Fitting a nanobody to a helical face of a histone acetyltransferase

A protein surface that mixes oily and charged side chains poses two problems at once. A binder has to shield the nonpolar groups from water, yet any charge it covers needs a new partner to replace the water it loses. The site considered here, on a histone acetyltransferase from a nematode of the order Rhabditida, was of this kind: mostly helical, with tyrosines and aliphatic residues lying among acidic and basic ones.

The target sequence was: MTFDIVGSLPTPDPPALSKPWHQSVNKDLRNHIVGKIVKEIFPSIDSAAMQDQRIKDLILYARKVEKERFETASDKEEYYYLLAEHIYKIRKYLQEKKNRRLEQSQRSGDDPSLPSL

The starting nanobody, of 117 residues, was: DVQLVESGGGVVQPGGSLRLSCVASGYISSIPVIGWYRQAPGKEREKVAHIFKDGSLTYADSAKGRFTISRDESKNTVYLQMNSLRPEDTAAYYCRAVGSDNLDIYWGQGTLVTVSS

This is the structural model for those sequences.
Amino acid sequence: MTFDIVGSLPTPDPPALSKPWHQSVNKDLRNHIVGKIVKEIFPSIDSAAMQDQRIKDLILYARKVEKERFETASDKEEYYYLLAEHIYKIRKYLQEKKNRRLEQSQRSGDDPSLPSL
Amino acid sequence: DVQLVESGGGVVQPGGSLRLSCVASGYISSIPVIGWYRQAPGKEREKVAHIFKDGSLTYADSAKGRFTISRDESKNTVYLQMNSLRPEDTAAYYCRAVGSDNLDIYWGQGTLVTVSS
């Protein structure tokens, strides 16, 4: 069973400076992308996790990532590609961090629960 | 994963027409953005045209009025109809997409268009 975080997200903040292409992107789309970023970092999120302060901080991080790309992009296709590039960097960072924990776990047996950003 | 396969390139005289095809694996109607880039010899890769999940379209200034992007969901294919071709349209044309599940960036292998007399 997959939890749909999008329904739990507040309305996205408006951009500091509006651009014409922003009118072609509604708030539901922006929240959908925030949800994708959150699930990339914590794929097993559920309704109980939403009360955890670390998950609230993750949501704030994801909002900042989305908002920065929304503000920076010059058009809608660039918005998508800038977001995709950042998600790739997150995925790569998390995989490298997982590899280091596996190496340490084979030597020391440590088992961290939630990855830091 | 999304796989993209381009076809339809070739040699054509100035003023001629070509239709490029990009066949996508998976369900094309779920892809947030898919479109075309081109790279001429000695130049940077530049966007040409994109089609979004909601059906909206964007075109580079160099393509407006001459090129038409379209989508056939029954064939999982995106087309680029290129009319009134000029020697400066000579380039390798690449299909590019953002995947619907993980927002990864996918590129095709490219198809060569040569416009010469």

Residues are numbered sequentially along each chain, with no antibody numbering scheme. All structures were predicted, and each effect came from comparing modelled interfaces, so nothing here was measured. A script chose the mutations, making each candidate from the best design so far, called the baseline. The first baseline was the starting nanobody, which had no reliable predicted position on the target.

The first candidate carried V98A and N102T in the binder's CDR3 loop, where neither original residue had a contact that could be assigned. The prediction placed it below the baseline. One mutation trimmed a nonpolar side chain and the other exchanged an amide for a hydroxyl, but with the complex still undefined, no contact could explain the decline.

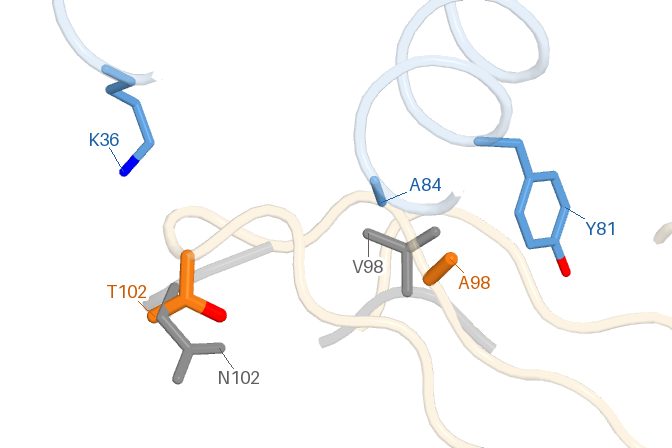
V98A and N102T near target K36, Y81 and A84, with old side chains in gray, new ones in orange and target residues in blue. Each close-up shows one of several predicted models, with close polar atoms joined by dashes; some don't hold up in repeat predictions, and the text doesn't count them.

The second candidate combined G99R, D104R and I105V, again at CDR3 positions without known partners. With these introduced, binding was predicted to weaken. The loop had gained two positive charges and lost a negative one, and the nanobody still found no settled position.

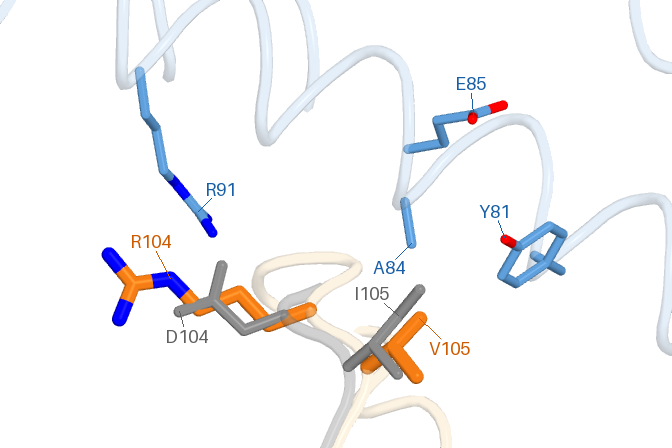
D104R and I105V with target Y81, A84, E85 and R91.

Next came S56W in CDR2 and D101E in CDR3, replacing residues that also lacked defined contacts. So altered, the binder was expected to engage the target less readily. Tryptophan offers a broad surface for burial, but no dependable interface formed around it or the longer acid.

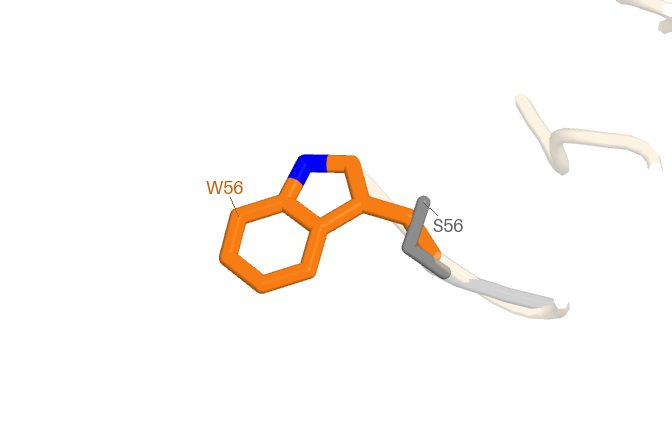
S56W, with the old binder laid onto the new pose and no target residue close enough to draw.

The fourth candidate took S56Y, D101E and N102Y, at positions whose contacts remained unknown. Modelling ranked it below the baseline. The placement stayed uncertain, so in this background two added aromatic rings were evidently not enough to anchor the binder.

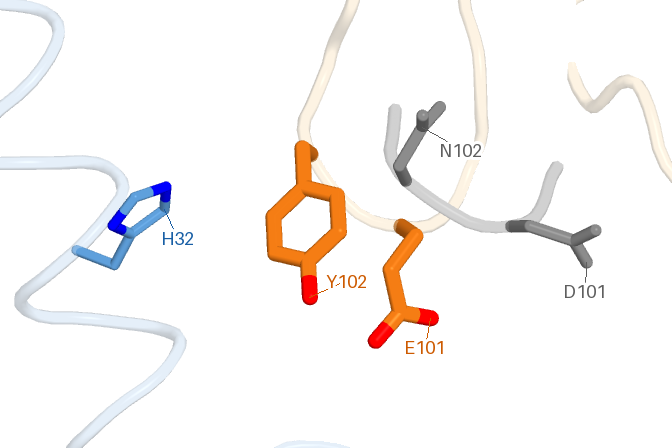
N102Y and D101E with target H32, the old binder laid onto the new pose.

The fifth paired D54S in CDR2 with S100T in CDR3, neither of which had an established partner. If these were introduced, the model indicated, binding would weaken. Removing a charge and adding a methyl group left the complex unresolved, and the starting design remained the baseline.

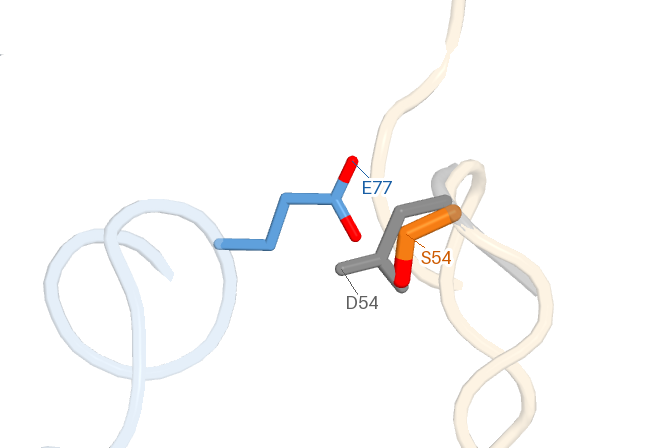
D54S with target E77, the old binder laid onto the new pose.

The sixth candidate carried D104R and I105V, at two CDR3 positions still without assigned contacts. This binder was predicted to engage the target far more readily, and it became the baseline. A defined complex appeared, with binder V105 against target Y81 and binder R104 along target R91. Two arginines repel electrostatically, but their flat guanidinium groups can stack, which may have made the pairing tolerable. Neither mutation could be credited alone. However, the second candidate differed from this one only by G99R, which implied that arginine at 99 had cancelled the benefit.

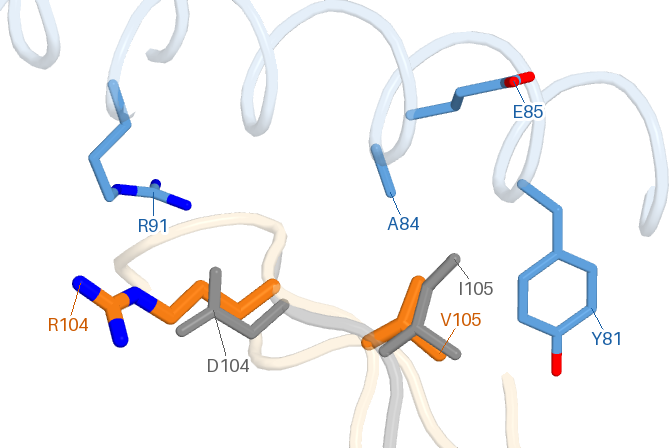
D104R and I105V with target Y81, A84, E85 and R91.

The seventh candidate introduced G99R, S100N and N102T into CDR3. Binder G99 had no persistent contact, while S100 and N102 made backbone hydrogen bonds to target K36 and R91, respectively. The prediction put it far below the baseline, and the defined complex was lost. G99R was again a suspect, perhaps because the loop needed glycine's flexibility or could not accommodate another positive charge.

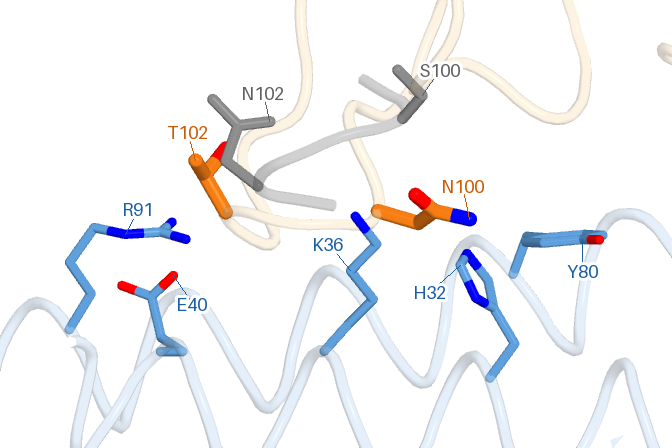
N102T and S100N, laid onto the earlier pose, with target H32, K36, E40, Y80 and R91.

The eighth combined P32A in CDR1 with N102T. The binder's proline had rested on target Y80, and its asparagine had the backbone bond to target R91. With both introduced, predicted binding improved, and the pair was carried forward. The new residues kept those same contacts, while their surroundings rearranged. Target E77 lost a hydrogen bond from binder T58, but gained one from Y37 and a salt bridge from R96. Binder V98 moved from target Y81 to Y80, and binder H50 left Y81. The gain may therefore have come from a small reseating of the whole binder.

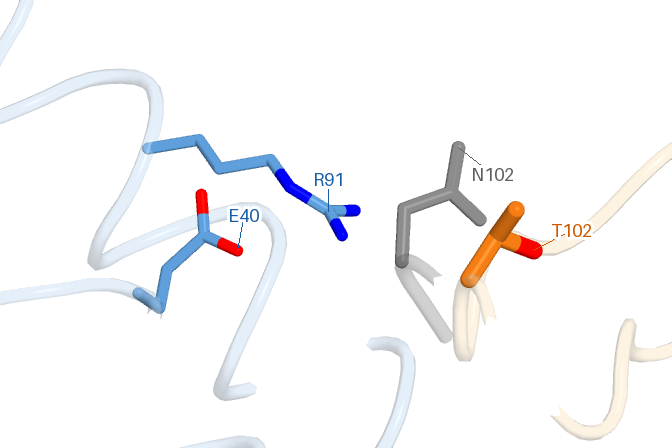
N102T with target E40 and R91.

The ninth candidate added I31F in CDR1 and V98A and S100N in CDR3. Binder I31 had no lasting contact, V98 lay on target Y80, and S100 now made its backbone bond to target H32. The resulting binder was expected to bind more readily and became the baseline. Its F31 still had no regular partner, A98 only grazed target Y81, and N100 made a backbone bond to target K36. Binder V33 gained packing on Y81, while S56 and T58 formed hydrogen bonds to target K76 and E77, and the links from binder Y37 and R96 to E77 disappeared. A smaller residue at 98 may have let its neighbors settle closer, though it was not tested alone.

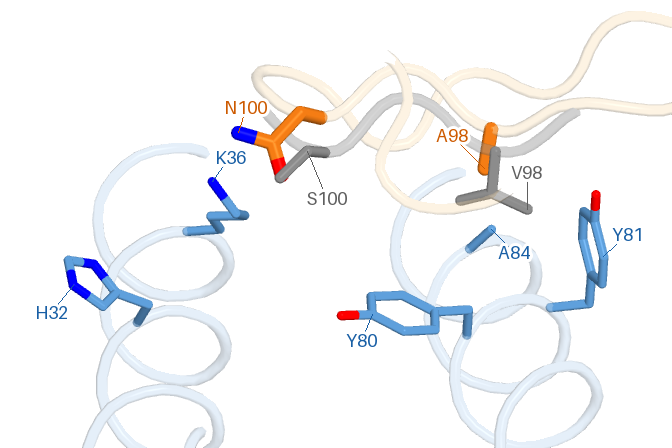
V98A and S100N with target H32, K36, Y80, Y81 and A84.

The tenth brought V33T in CDR1 together with R96N and L103N in CDR3. Binder V33 had touched target Y80 and Y81, R96 had met Y81 through packing and a backbone bond, and L103 had lain against target K36, Y80, A84 and I87. Modelling placed it far below the baseline, with no reliable complex. All three replacements put small polar groups where hydrocarbon had covered the target, which probably made that surface costly to bury.

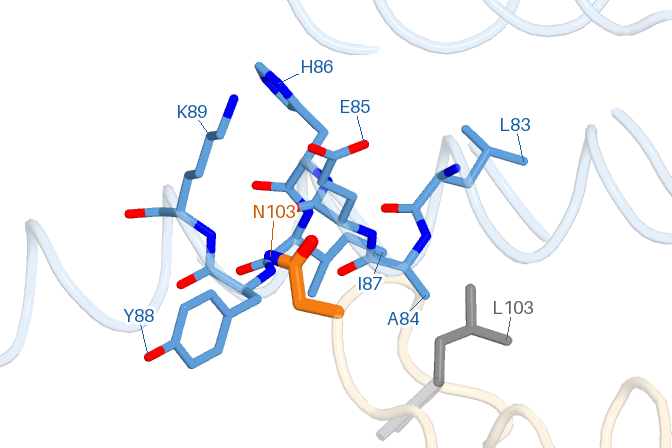
L103N, laid onto the earlier pose, with target residues including L83, A84, I87 and Y88.

The eleventh candidate carried V33F, A97F and V105F. Binder V33 had contacted both target tyrosines, and in CDR3, A97 had a backbone bond to Y81 while V105 leaned on it. If these were introduced, binding was predicted to weaken greatly. The nanobody no longer had a defined position. The replacements were all nonpolar, so the likelier problem was size, with three new rings crowding the space around Y81.

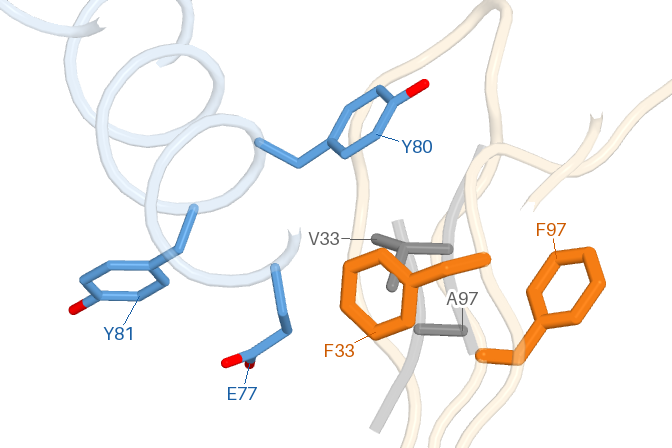
V33F and A97F with target E77, Y80 and Y81.

The twelfth combined F52T and S56A in CDR2 with A97M. Binder F52 had spanned target K76, E77 and Y80, S56 had hydrogen-bonded to K76, and A97 had its backbone bond to Y81. So changed, the binder was expected to bind far less readily. None of the new residues held a contact, and the nanobody shifted. Its R96 reached target E85 and its V105 reached A84, but its A32 left Y80, and the salt bridges from binder K47 to target D75 and binder D54 to target K76 broke. Losing both a ring and a hydroxyl plausibly released CDR2, although the methionine may have contributed.

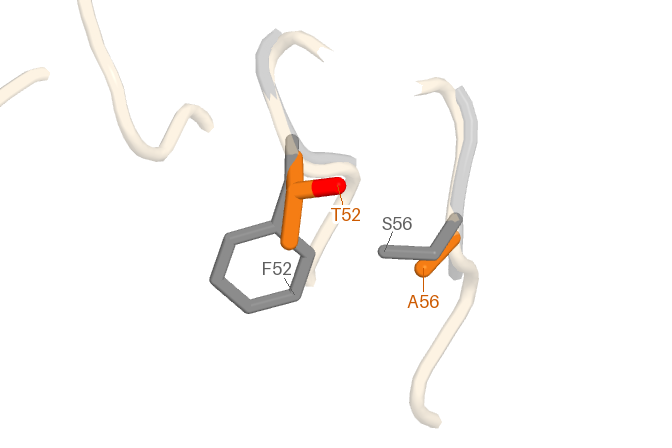
F52T and S56A, with the old binder laid onto the new pose and no target residue close enough to draw.

The thirteenth candidate made R96Q and L103A, at the CDR3 residues that covered target Y81 and the patch of K36, Y80, A84 and I87, respectively. The prediction ranked it far below the baseline, and no dependable complex remained. Alanine is nonpolar but probably too short to fill the leucine's place. As in the tenth candidate, positions 96 and 103 changed together, so their contributions could not be separated.

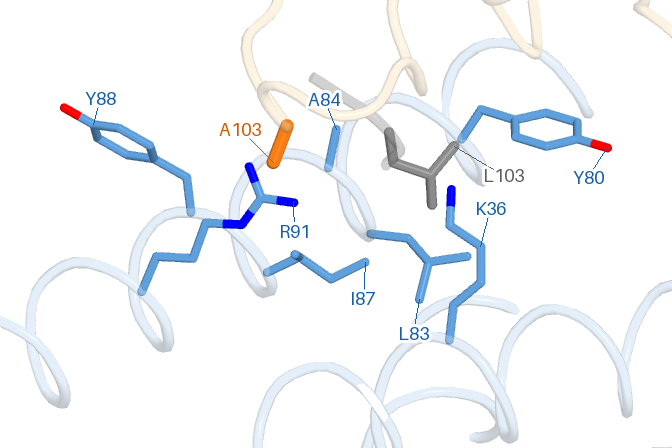
L103A with target K36, Y80, L83, A84, I87, Y88 and R91.

The fourteenth introduced S56R and T58S in CDR2, where the original hydroxyl residues had hydrogen-bonded to target K76 and E77. With these in place, computed binding weakened sharply. Both bonds vanished and the nanobody moved. Its A32 and K53 now met target E77 and its R96 paired with E85, but its A32 and V33 left Y80 and its K47 left D75. An arginine facing a lysine may have driven the shift, and the new salt bridges apparently did not compensate.

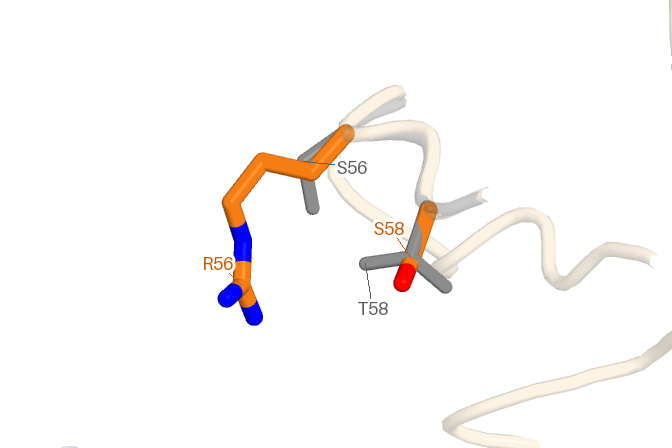
S56R and T58S, with the old binder laid onto the new pose and no target residue close enough to draw.

The fifteenth candidate paired D54K with T102L. Binder D54 had formed a salt bridge with target K76, and T102 a backbone bond to target R91. This binder was predicted to engage the target far less readily, and its placement became uncertain. Turning an attraction to K76 into a repulsion was the simplest explanation, though leucine might also have disturbed CDR3.

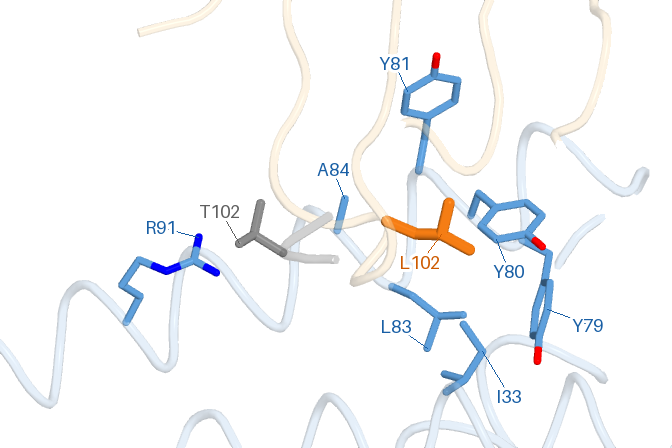
T102L, laid onto the earlier pose, with target residues including I33, Y80, A84 and R91.

The sixteenth carried I34T in CDR1 and D101E in CDR3. Binder I34 had no regular contact, and D101 only brushed target K36. Modelling placed it above the baseline, and both mutations were kept. T34 remained without a partner, E101 still just brushed K36, and the backbone bond from binder A97 to target Y81 was lost. The contacts did not explain the improvement.

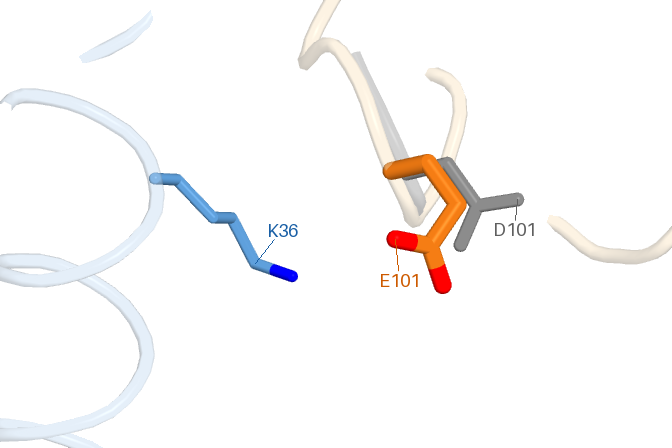
D101E with target K36.

The seventeenth candidate made H50Y and F52Y in CDR2. Binder H50 had rested on target E77, and F52 on K76, E77 and Y80. If these were introduced, binding was expected to weaken greatly. The defined complex disappeared. A larger ring at 50 and an added hydroxyl at 52 looked conservative, but may have been too much for a close fit around E77.

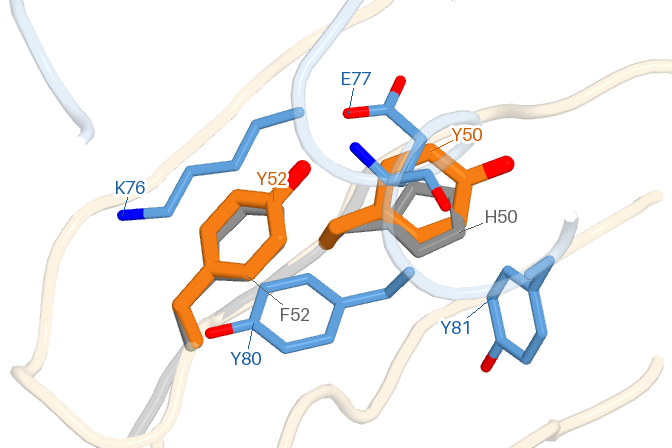
H50Y and F52Y, laid onto the earlier pose, with target K76, E77, Y80 and Y81.

The best design overall was therefore the sixteenth candidate, which carried I31F, P32A, I34T, V98A, S100N, D101E, N102T, D104R and I105V. It had a confidently modelled interface and was predicted to bind far better than the start.

Its sequence was: DVQLVESGGGVVQPGGSLRLSCVASGYISSFAVTGWYRQAPGKEREKVAHIFKDGSLTYADSAKGRFTISRDESKNTVYLQMNSLRPEDTAAYYCRAAGNETLRVYWGQGTLVTVSS

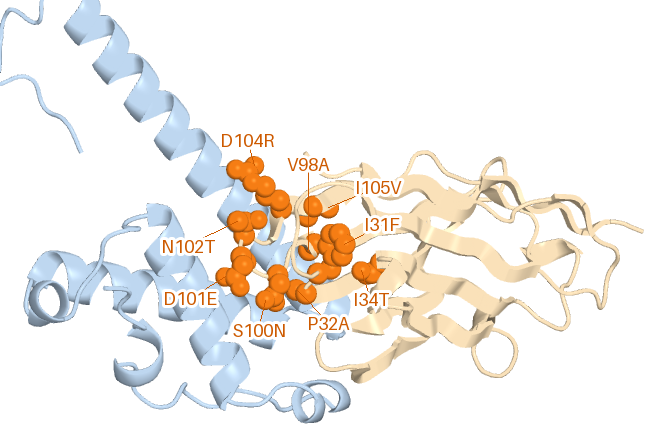
The final complex, with the target in pale blue, the binder in pale orange and side chains that differ from the start as orange spheres.

Taken together, the predictions favored close nonpolar cover for target Y80 and Y81. Compact binder residues A32, V33 and V105 supplied it, along with the long side chain of R96, the ring of F52 and a leucine at 103 that also reached target A84 and I87. Beside this patch they favored matched polar partners: binder D54 and S56 for target K76, framework K47 for target D75 and E77, and T58 and H50 for E77. In CDR3, N100 and T102 made backbone bonds to target K36 and R91, and R104 lay along R91 despite the shared charge, having arrived with V105 in the one large gain.

The predictions disfavored arginine at binder position 99, positive charges facing target K76, shorter or more polar residues in the nonpolar contacts, and bulkier rings crowded against target Y81 or E77. Since mutations always came in groups, most of these preferences remained inferences about combinations.